The target is 2-amino-4-hydroxy-6-hydroxymethyldihydropteridine diphosphokinase, a folate biosynthesis enzyme, from Actinomycetota. The site spans helices, strands and loops, and mixes hydrophobic side chains with charged ones.

Target sequence: MTARPVRVYLGLGSNLGDRLGHLTEAVARLARTPGLAVTRTSRVYETAPVGPPQPDYLNAVVEVITALDPKSVLELARRIEDEMGRERGERWGPRVIDIDVLLHGSARIDEPGLTVPHPRMHERAFVLVPLLELEADPVLPGGRSLGDVRLEAIGRSDVRLFAPALPIPPGATGSNARPRAGNDRRVGRARDTEGDRS

Starting binder, a 122-residue nanobody: EVQVVESGGGLVQPGGSLRLSCAASGFTSGPTIYLLGWYRQAPGNQHERVAIINNLGEAGYPDSVKGRFTISRDNAKNTGYLQMNSLKSEDTAVYYCATLVITSSGGFEGYWGQGTQVTVSS

Predicted starting complex, target first:
Amino acid sequence: MTARPVRVYLGLGSNLGDRLGHLTEAVARLARTPGLAVTRTSRVYETAPVGPPQPDYLNAVVEVITALDPKSVLELARRIEDEMGRERGERWGPRVIDIDVLLHGSARIDEPGLTVPHPRMHERAFVLVPLLELEADPVLPGGRSLGDVRLEAIGRSDVRLFAPALPIPPGATGSNARPRAGNDRRVGRARDTEGDRS
Amino acid sequence: EVQVVESGGGLVQPGGSLRLSCAASGFTSGPTIYLLGWYRQAPGNQHERVAIINNLGEAGYPDSVKGRFTISRDNAKNTGYLQMNSLKSEDTAVYYCATLVITSSGGFEGYWGQGTQVTVSS
């Protein structure tokens, strides 16, 4: 019996350096990852930090379709985080990107290092705002629904719209070229998983 | 000032239908509805969300109304709608529209309406 693909939502965050570039690069790496199909991204939101002065965070959510289990998705996310950190020229430098597994189909997991639905996401407007753009009725931690979250409380947060949705580049297969008009919107056998760019 | 006003409530027999409207007004510049939801409250109960719709038109419903209620929105009019079919006595409640809007500065503001009574009885 093969696993059926499900929708998975990943949270992206960055507050270091070229924040928007880091989010864009993370999406590109996810799009090139075998076993993940990036289908949509949210717009990008900015949140002022609480506590000591530090740069504002940029946050977005990415929708992927995958048959991989939550642990495998987390491992891929951690690899991307590590690889992007090393490309800053320091092997042990600070992380420039956070990638969290927010939701994985209907899975409920509570293990060391992996909790799905992601813990406390229902309390964090910087997660909920971009997520709700892609999934209007998420299952929240503890079996909560959005009915348990007051919309005006989200409105009192200091989350603000920063930038349009992150672009989804062609995947590793490179199927961006179109030989025919019309019916070649289906991708996945030619060059990449992304459809027509122009 | 921004106002959210519900309309369309009333008395209806079991099995009947009603269509509720939620009009948002008073925007002085550029805000857009990001989320619109319908909630209901019967006396002595907590608010229950019965529908929600995001900016892209994706909707969600609890099992208690799924298949009977349909939410929609007209972004040009800043208006949301709730079509309620196959109404049951347990649907009797005050129905509230709630919105989350993006302001021109990119921030968020939330608003509730005053509510509209729906009564389902024979």

All structures and binding effects here are evaluated by a computer model, not measured. Numbering runs sequentially along each chain and follows no antibody scheme. Each mutant is made from, and compared with, the incumbent, meaning the best design so far.

The first mutant changes binder Leu35 to Asp, Gly60 to Asn and Phe108 to Ile. Leu35 in CDR1 rests on target Leu132, Gly60 in CDR2 grazes target Asp137, and Phe108 in CDR3 lies against target Tyr45, Val129 and Val159. The mutant is far less likely to bind, by the model, and cannot be placed reliably. A charge beside a leucine and the loss of an aromatic ring are both plausible causes.

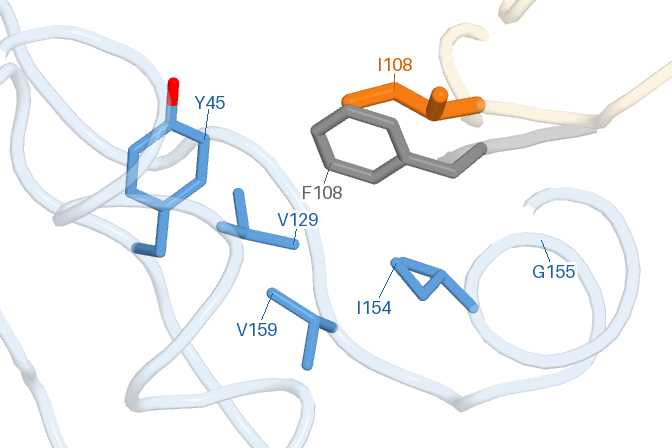
Phe108 to Ile, overlaid on the earlier pose, with the old side chain gray, the new one orange, and target residues including Tyr45, Val129 and Val159 blue. Each close-up shows one of several predicted models, with close polar atoms joined by dashes; only those that persist from model to model count as bonds in the text.

Binder Tyr34 to Trp enlarges a CDR1 ring that contacts target Val129 and Glu133 and hydrogen-bonds to their backbone. This is a better predicted binder and becomes the incumbent. Trp34 covers both residues, reaches target Leu132 and hydrogen-bonds to Glu133, so broader nonpolar contact may explain the gain. Elsewhere, binder Leu35 leaves Leu132 and binder Leu100 meets target Leu151.

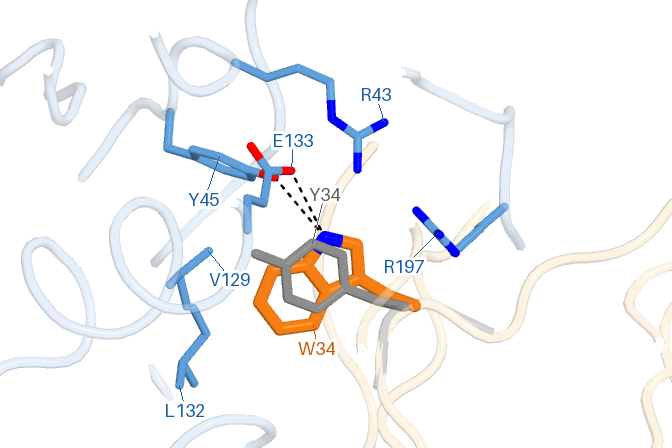
Tyr34 to Trp near target Val129, Leu132 and Glu133, with the old binder overlaid on the new pose.

Binder Asn55 to Arg alters a CDR2 residue that only brushes target Arg43. Predicted binding is about the same, and the incumbent stays. Arg55 lies against Arg43, where added contact may offset the repulsion between like charges.

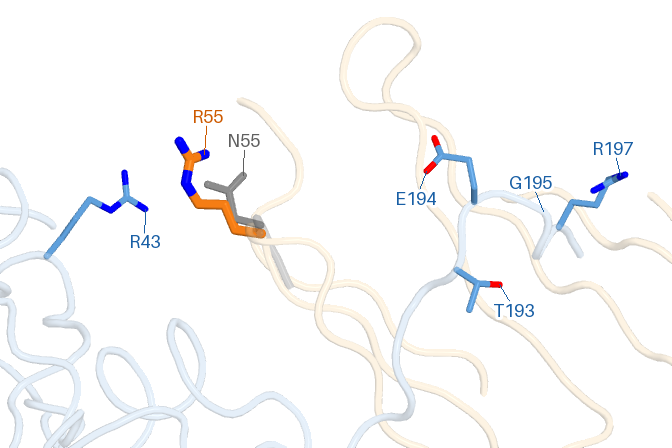
Asn55 to Arg beside target Arg43.

The next mutant pairs Asn55 to Arg with Gly106 to Leu. Binder Gly106, in CDR3, shares a backbone hydrogen bond with target Leu161. The pair is expected to be a far weaker binder and yields no dependable pose. Since Arg55 alone makes little difference, Leu106 is the likely cause, perhaps because the loop needs glycine's small size or flexibility.

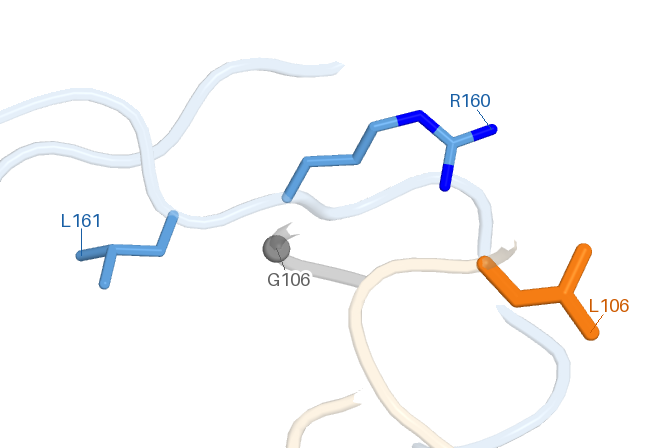
Gly106 to Leu near target Arg160 and Leu161, overlaid on the earlier pose.

Binder Thr28 to Val in CDR1 and Val101 to Thr in CDR3 replace residues with no lasting target contact. The mutant is about as likely to bind, by the model, and is not kept. Neither new side chain engages the target, which probably explains the indifference.

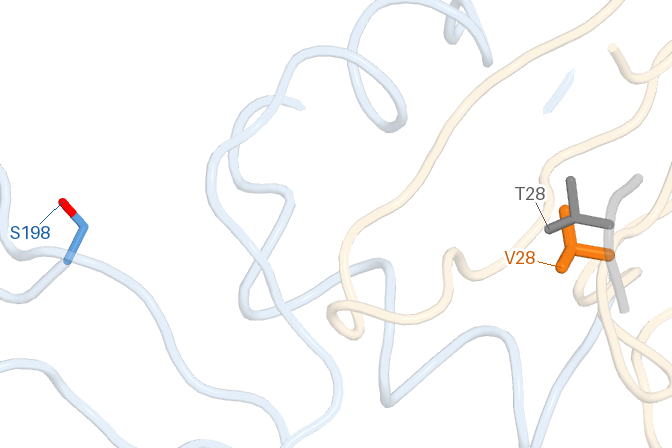
Thr28 to Val, shown with target Ser198.

In CDR1, Thr32 to Asn comes with Trp34 to Gln. Thr32 has no regular partner, while Trp34 covers target Val129, Leu132 and Glu133. The result is a far poorer predicted binder. Asn32 stays unengaged, and Gln34 trades the ring's contacts for a hydrogen bond to target Arg43. Binder Leu35 regains Leu132, but binder Tyr39 and Leu100 lose target Leu151. Losing the aromatic surface is the likeliest cause, though it is not tested alone.

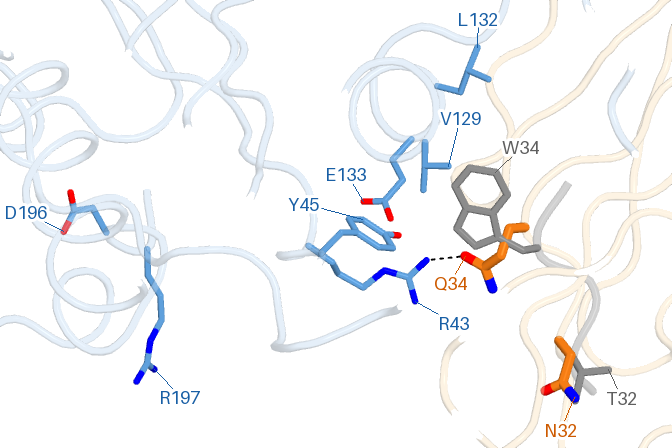
Trp34 to Gln and Thr32 to Asn, with target Arg43, Val129, Leu132 and Glu133.

Binder Trp34 to Phe and Asn55 to Glu revisit that same ring and the residue brushing target Arg43. This mutant is expected to be a stronger binder, and both replacements carry forward. The pose shifts: Phe34 still covers target Val129, Leu132 and Glu133, Glu55 forms a salt bridge with Arg43, and binder Tyr39 and Leu100 lose target Leu151. The ring apparently needs no hydrogen bond, but neither replacement can take sole credit.

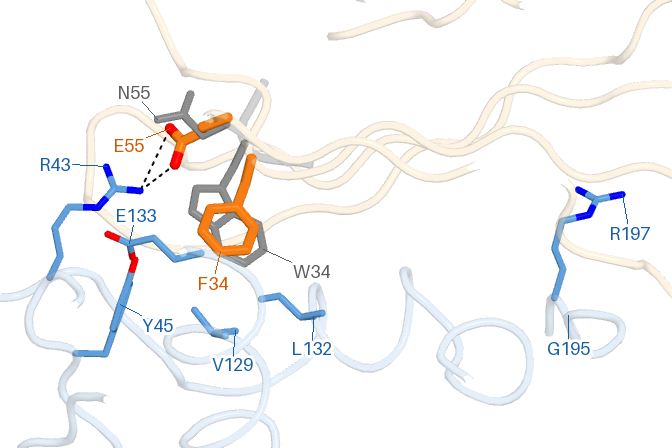
Trp34 to Phe and Asn55 to Glu, with target Arg43, Val129, Leu132 and Glu133.

Binder Leu35 to Val shortens a side chain resting on target Leu132, while Phe108 to Tyr adds a hydroxyl to the ring against target Tyr45, Val129 and Val159. By the model, this mutant is far less likely to bind. Val35 still reaches Leu132. Tyr108 hydrogen-bonds to Tyr45 but loses Val159, and binder Arg49 leaves target Gly147. The hydroxyl may fit this largely nonpolar patch badly, although the shorter valine could also contribute.

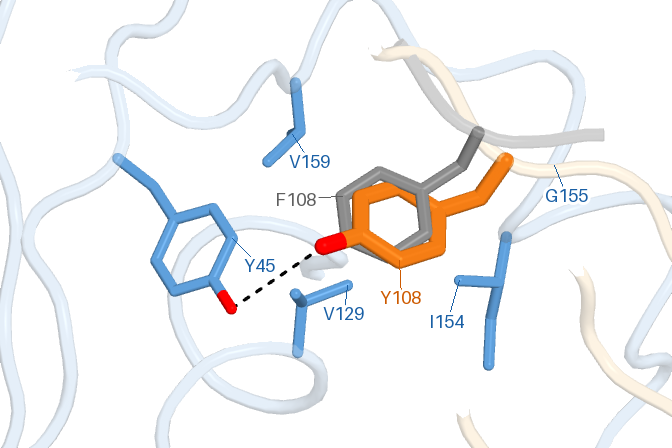
Phe108 to Tyr among target Tyr45, Val129, Ile154 and Val159.

Another mutant combines binder Leu35 to Phe, Ile102 to Asp and Gly106 to Asp. Leu35 contacts target Leu132, Ile102 in CDR3 skims target Arg43 and Leu161, and Gly106 bonds to the Leu161 backbone. It is a far poorer predicted binder, with no trustworthy pose. Two carboxylates near a leucine, the loss of glycine or crowding at position 35 could each be responsible.

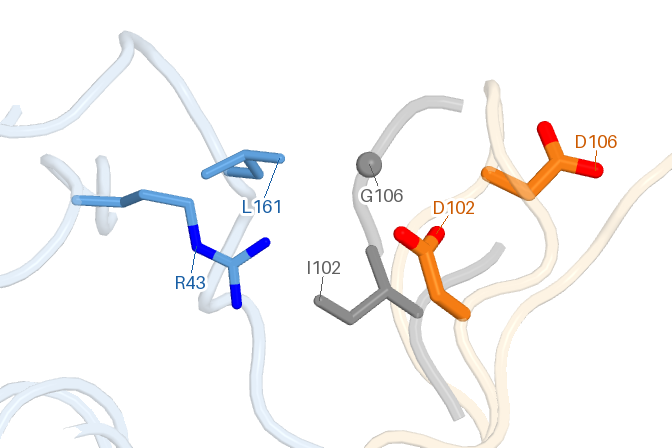
Gly106 to Asp and Ile102 to Asp near target Arg43 and Leu161, overlaid on the earlier pose.

In CDR2, Glu55 to Ser, Glu58 to Ser and Ala59 to Thr come together. Glu55 pairs with target Arg43, Glu58 pairs with target Arg40 while close to target Glu135, and Ala59 grazes target Ala136. Predicted binding is essentially unchanged, so the incumbent remains. In a shifted pose, Ser55 has no steady partner, Ser58 hydrogen-bonds to the Ala136 backbone, and Thr59 skims target Ala136 and Asp137. Both salt bridges appear dispensable here, perhaps because the new bond and reduced repulsion from Glu135 compensate.

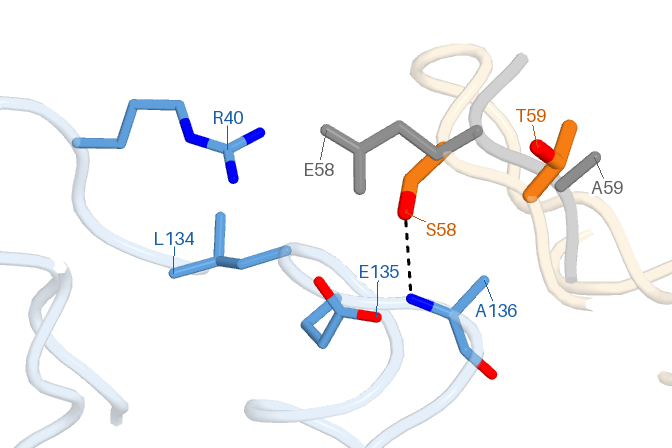
Glu58 to Ser and Ala59 to Thr, with target Arg40, Glu135 and Ala136.

Binder Tyr61 to Phe, Gly106 to His and Phe108 to His affect, respectively, a light contact with target Asp137, the backbone bond to target Leu161, and the ring on target Tyr45, Val129 and Val159. The mutant is expected to be a much weaker binder. Phe61 remains peripheral, and His106 keeps the bond while leaning on Leu161. His108 exchanges packing against Val159 for a hydrogen bond to its backbone. Binder Leu35 gains target Leu151, and binder Glu55 nears the like-charged target Glu133. A more polar ring at 108 or strain at 106 may outweigh the added contacts.

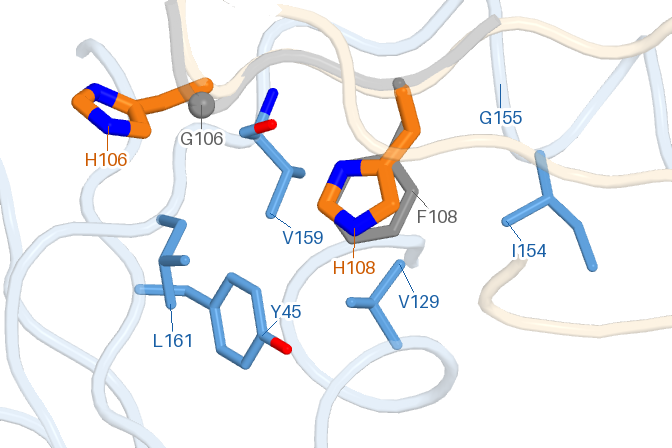
Phe108 to His and Gly106 to His, with target Tyr45, Val129, Val159 and Leu161.

Binder Glu55 to Gln and Gly60 to Lys change the salt-bridge partner of target Arg43 and a residue grazing target Asp137. This is a poorer predicted binder. Gln55 hydrogen-bonds to Arg43, while Lys60 forms a salt bridge with target Glu135 and lies along Asp137. These reasonable-looking contacts do not explain the decline.

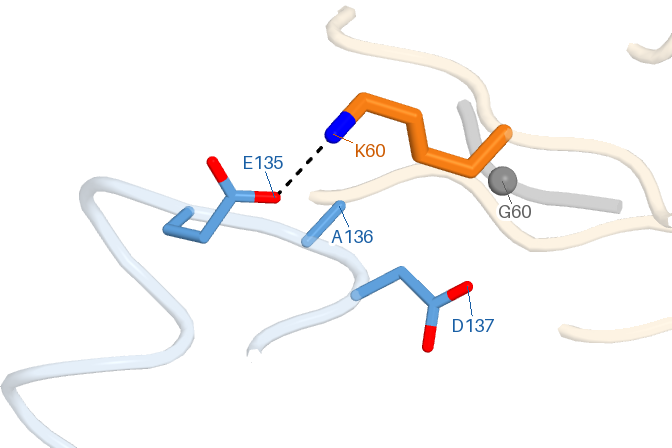
Gly60 to Lys beside target Glu135, Ala136 and Asp137.

Binder Glu58 to Ser is next combined with Leu100 to Trp and Gly110 to Val, both in CDR3. Glu58 sits by target Arg40 and Glu135, Leu100 rests on target Ile154, and Gly110 brushes target Gly155. The mutant is more likely to bind, by the model, and becomes the incumbent. Ser58 bonds to the target Ala136 backbone, and Val110 touches the target only lightly. Trp100 spans target Leu151 and Ile154 and hydrogen-bonds to the Leu151 backbone. Binder framework residue Arg49 moves from target Asp137 and Gly147 to Leu146 and Leu151, while binder Ile52 loses Leu146. The large indole plausibly suits this hydrophobic helix face, but no mutant isolates it.

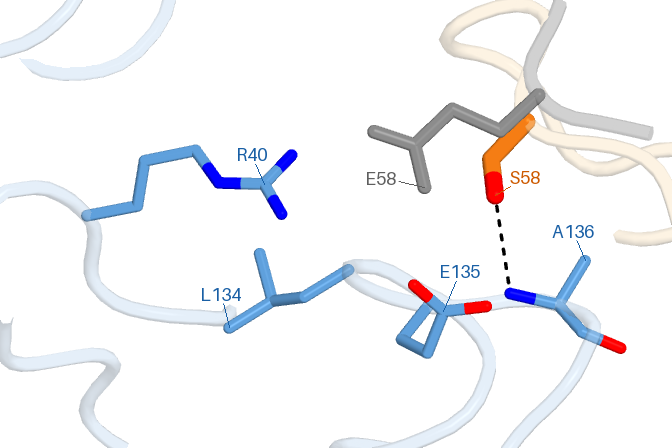
Glu58 to Ser, with target Arg40, Glu135 and Ala136.

Binder Phe34 to Leu and Ile102 to Gln replace a ring now on target Val129 and Glu133 and a side chain now against target Leu161. The mutant is a far poorer predicted binder, and no convincing placement emerges. Leucine may be unable to match the flat ring, and polar glutamine may suit Leu161 poorly.

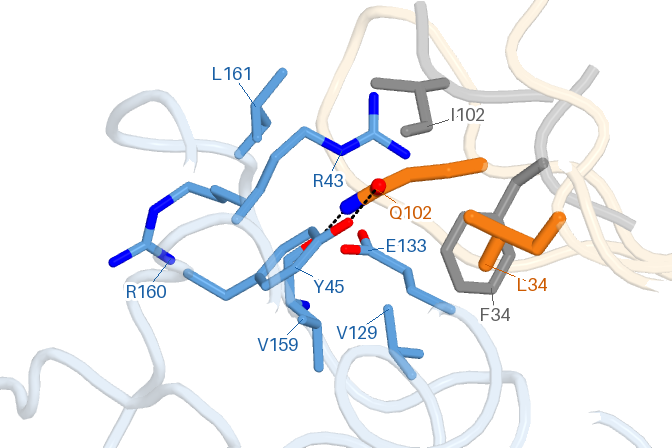
Phe34 to Leu and Ile102 to Gln, with target Val129, Glu133 and Leu161.

Binder Leu56 to Gln changes a CDR2 residue in slight contact with target Arg40 and Glu133. Expected binding stays about level, and the replacement is not kept. Gln56 hydrogen-bonds to Arg40 and the Glu133 backbone, which may merely substitute for bonds to water.

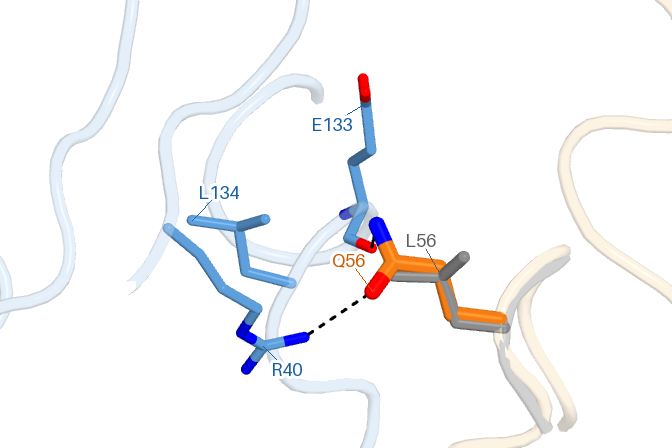
Leu56 to Gln near target Arg40, Glu133 and Leu134.

The best design overall carries Tyr34 to Phe, Asn55 to Glu, Glu58 to Ser, Leu100 to Trp and Gly110 to Val. It is a far better predicted binder than the start, with a confidently modelled interface.

Final sequence: EVQVVESGGGLVQPGGSLRLSCAASGFTSGPTIFLLGWYRQAPGNQHERVAIINELGSAGYPDSVKGRFTISRDNAKNTGYLQMNSLKSEDTAVYYCATWVITSSGGFEVYWGQGTQVTVSS

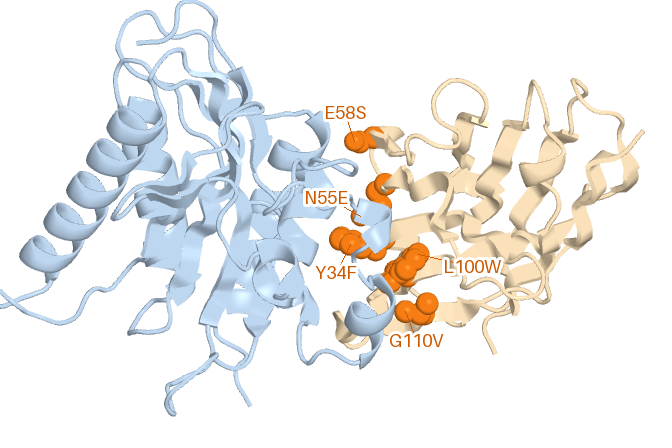
The final complex, with the target pale blue, the binder pale orange and side chains that differ from the start as orange spheres.

The predictions favor a binder that lays aromatic rings on this target's nonpolar patches: Phe or Trp at 34 over target Val129 and Glu133, Phe at 108 among target Tyr45, Val129, Ile154 and Val159, and probably Trp at 100 along target Leu151 and Ile154. They also favor keeping binder Leu35 on target Leu132, and binder Ile102 and Gly106 beside target Leu161. Binder Arg49, Asn54 and Ser58 supply hydrogen bonds to the target backbone, though the first two are never varied. Binder positions 55 and 56 are more tolerant, and extra polar contacts in CDR2 bring no dependable predicted gain. The replacements to avoid, judging from combined mutants, are a nonaromatic residue at 34, a polar or nonaromatic one at 108, a polar one at 102, and the loss of Leu35 or Gly106.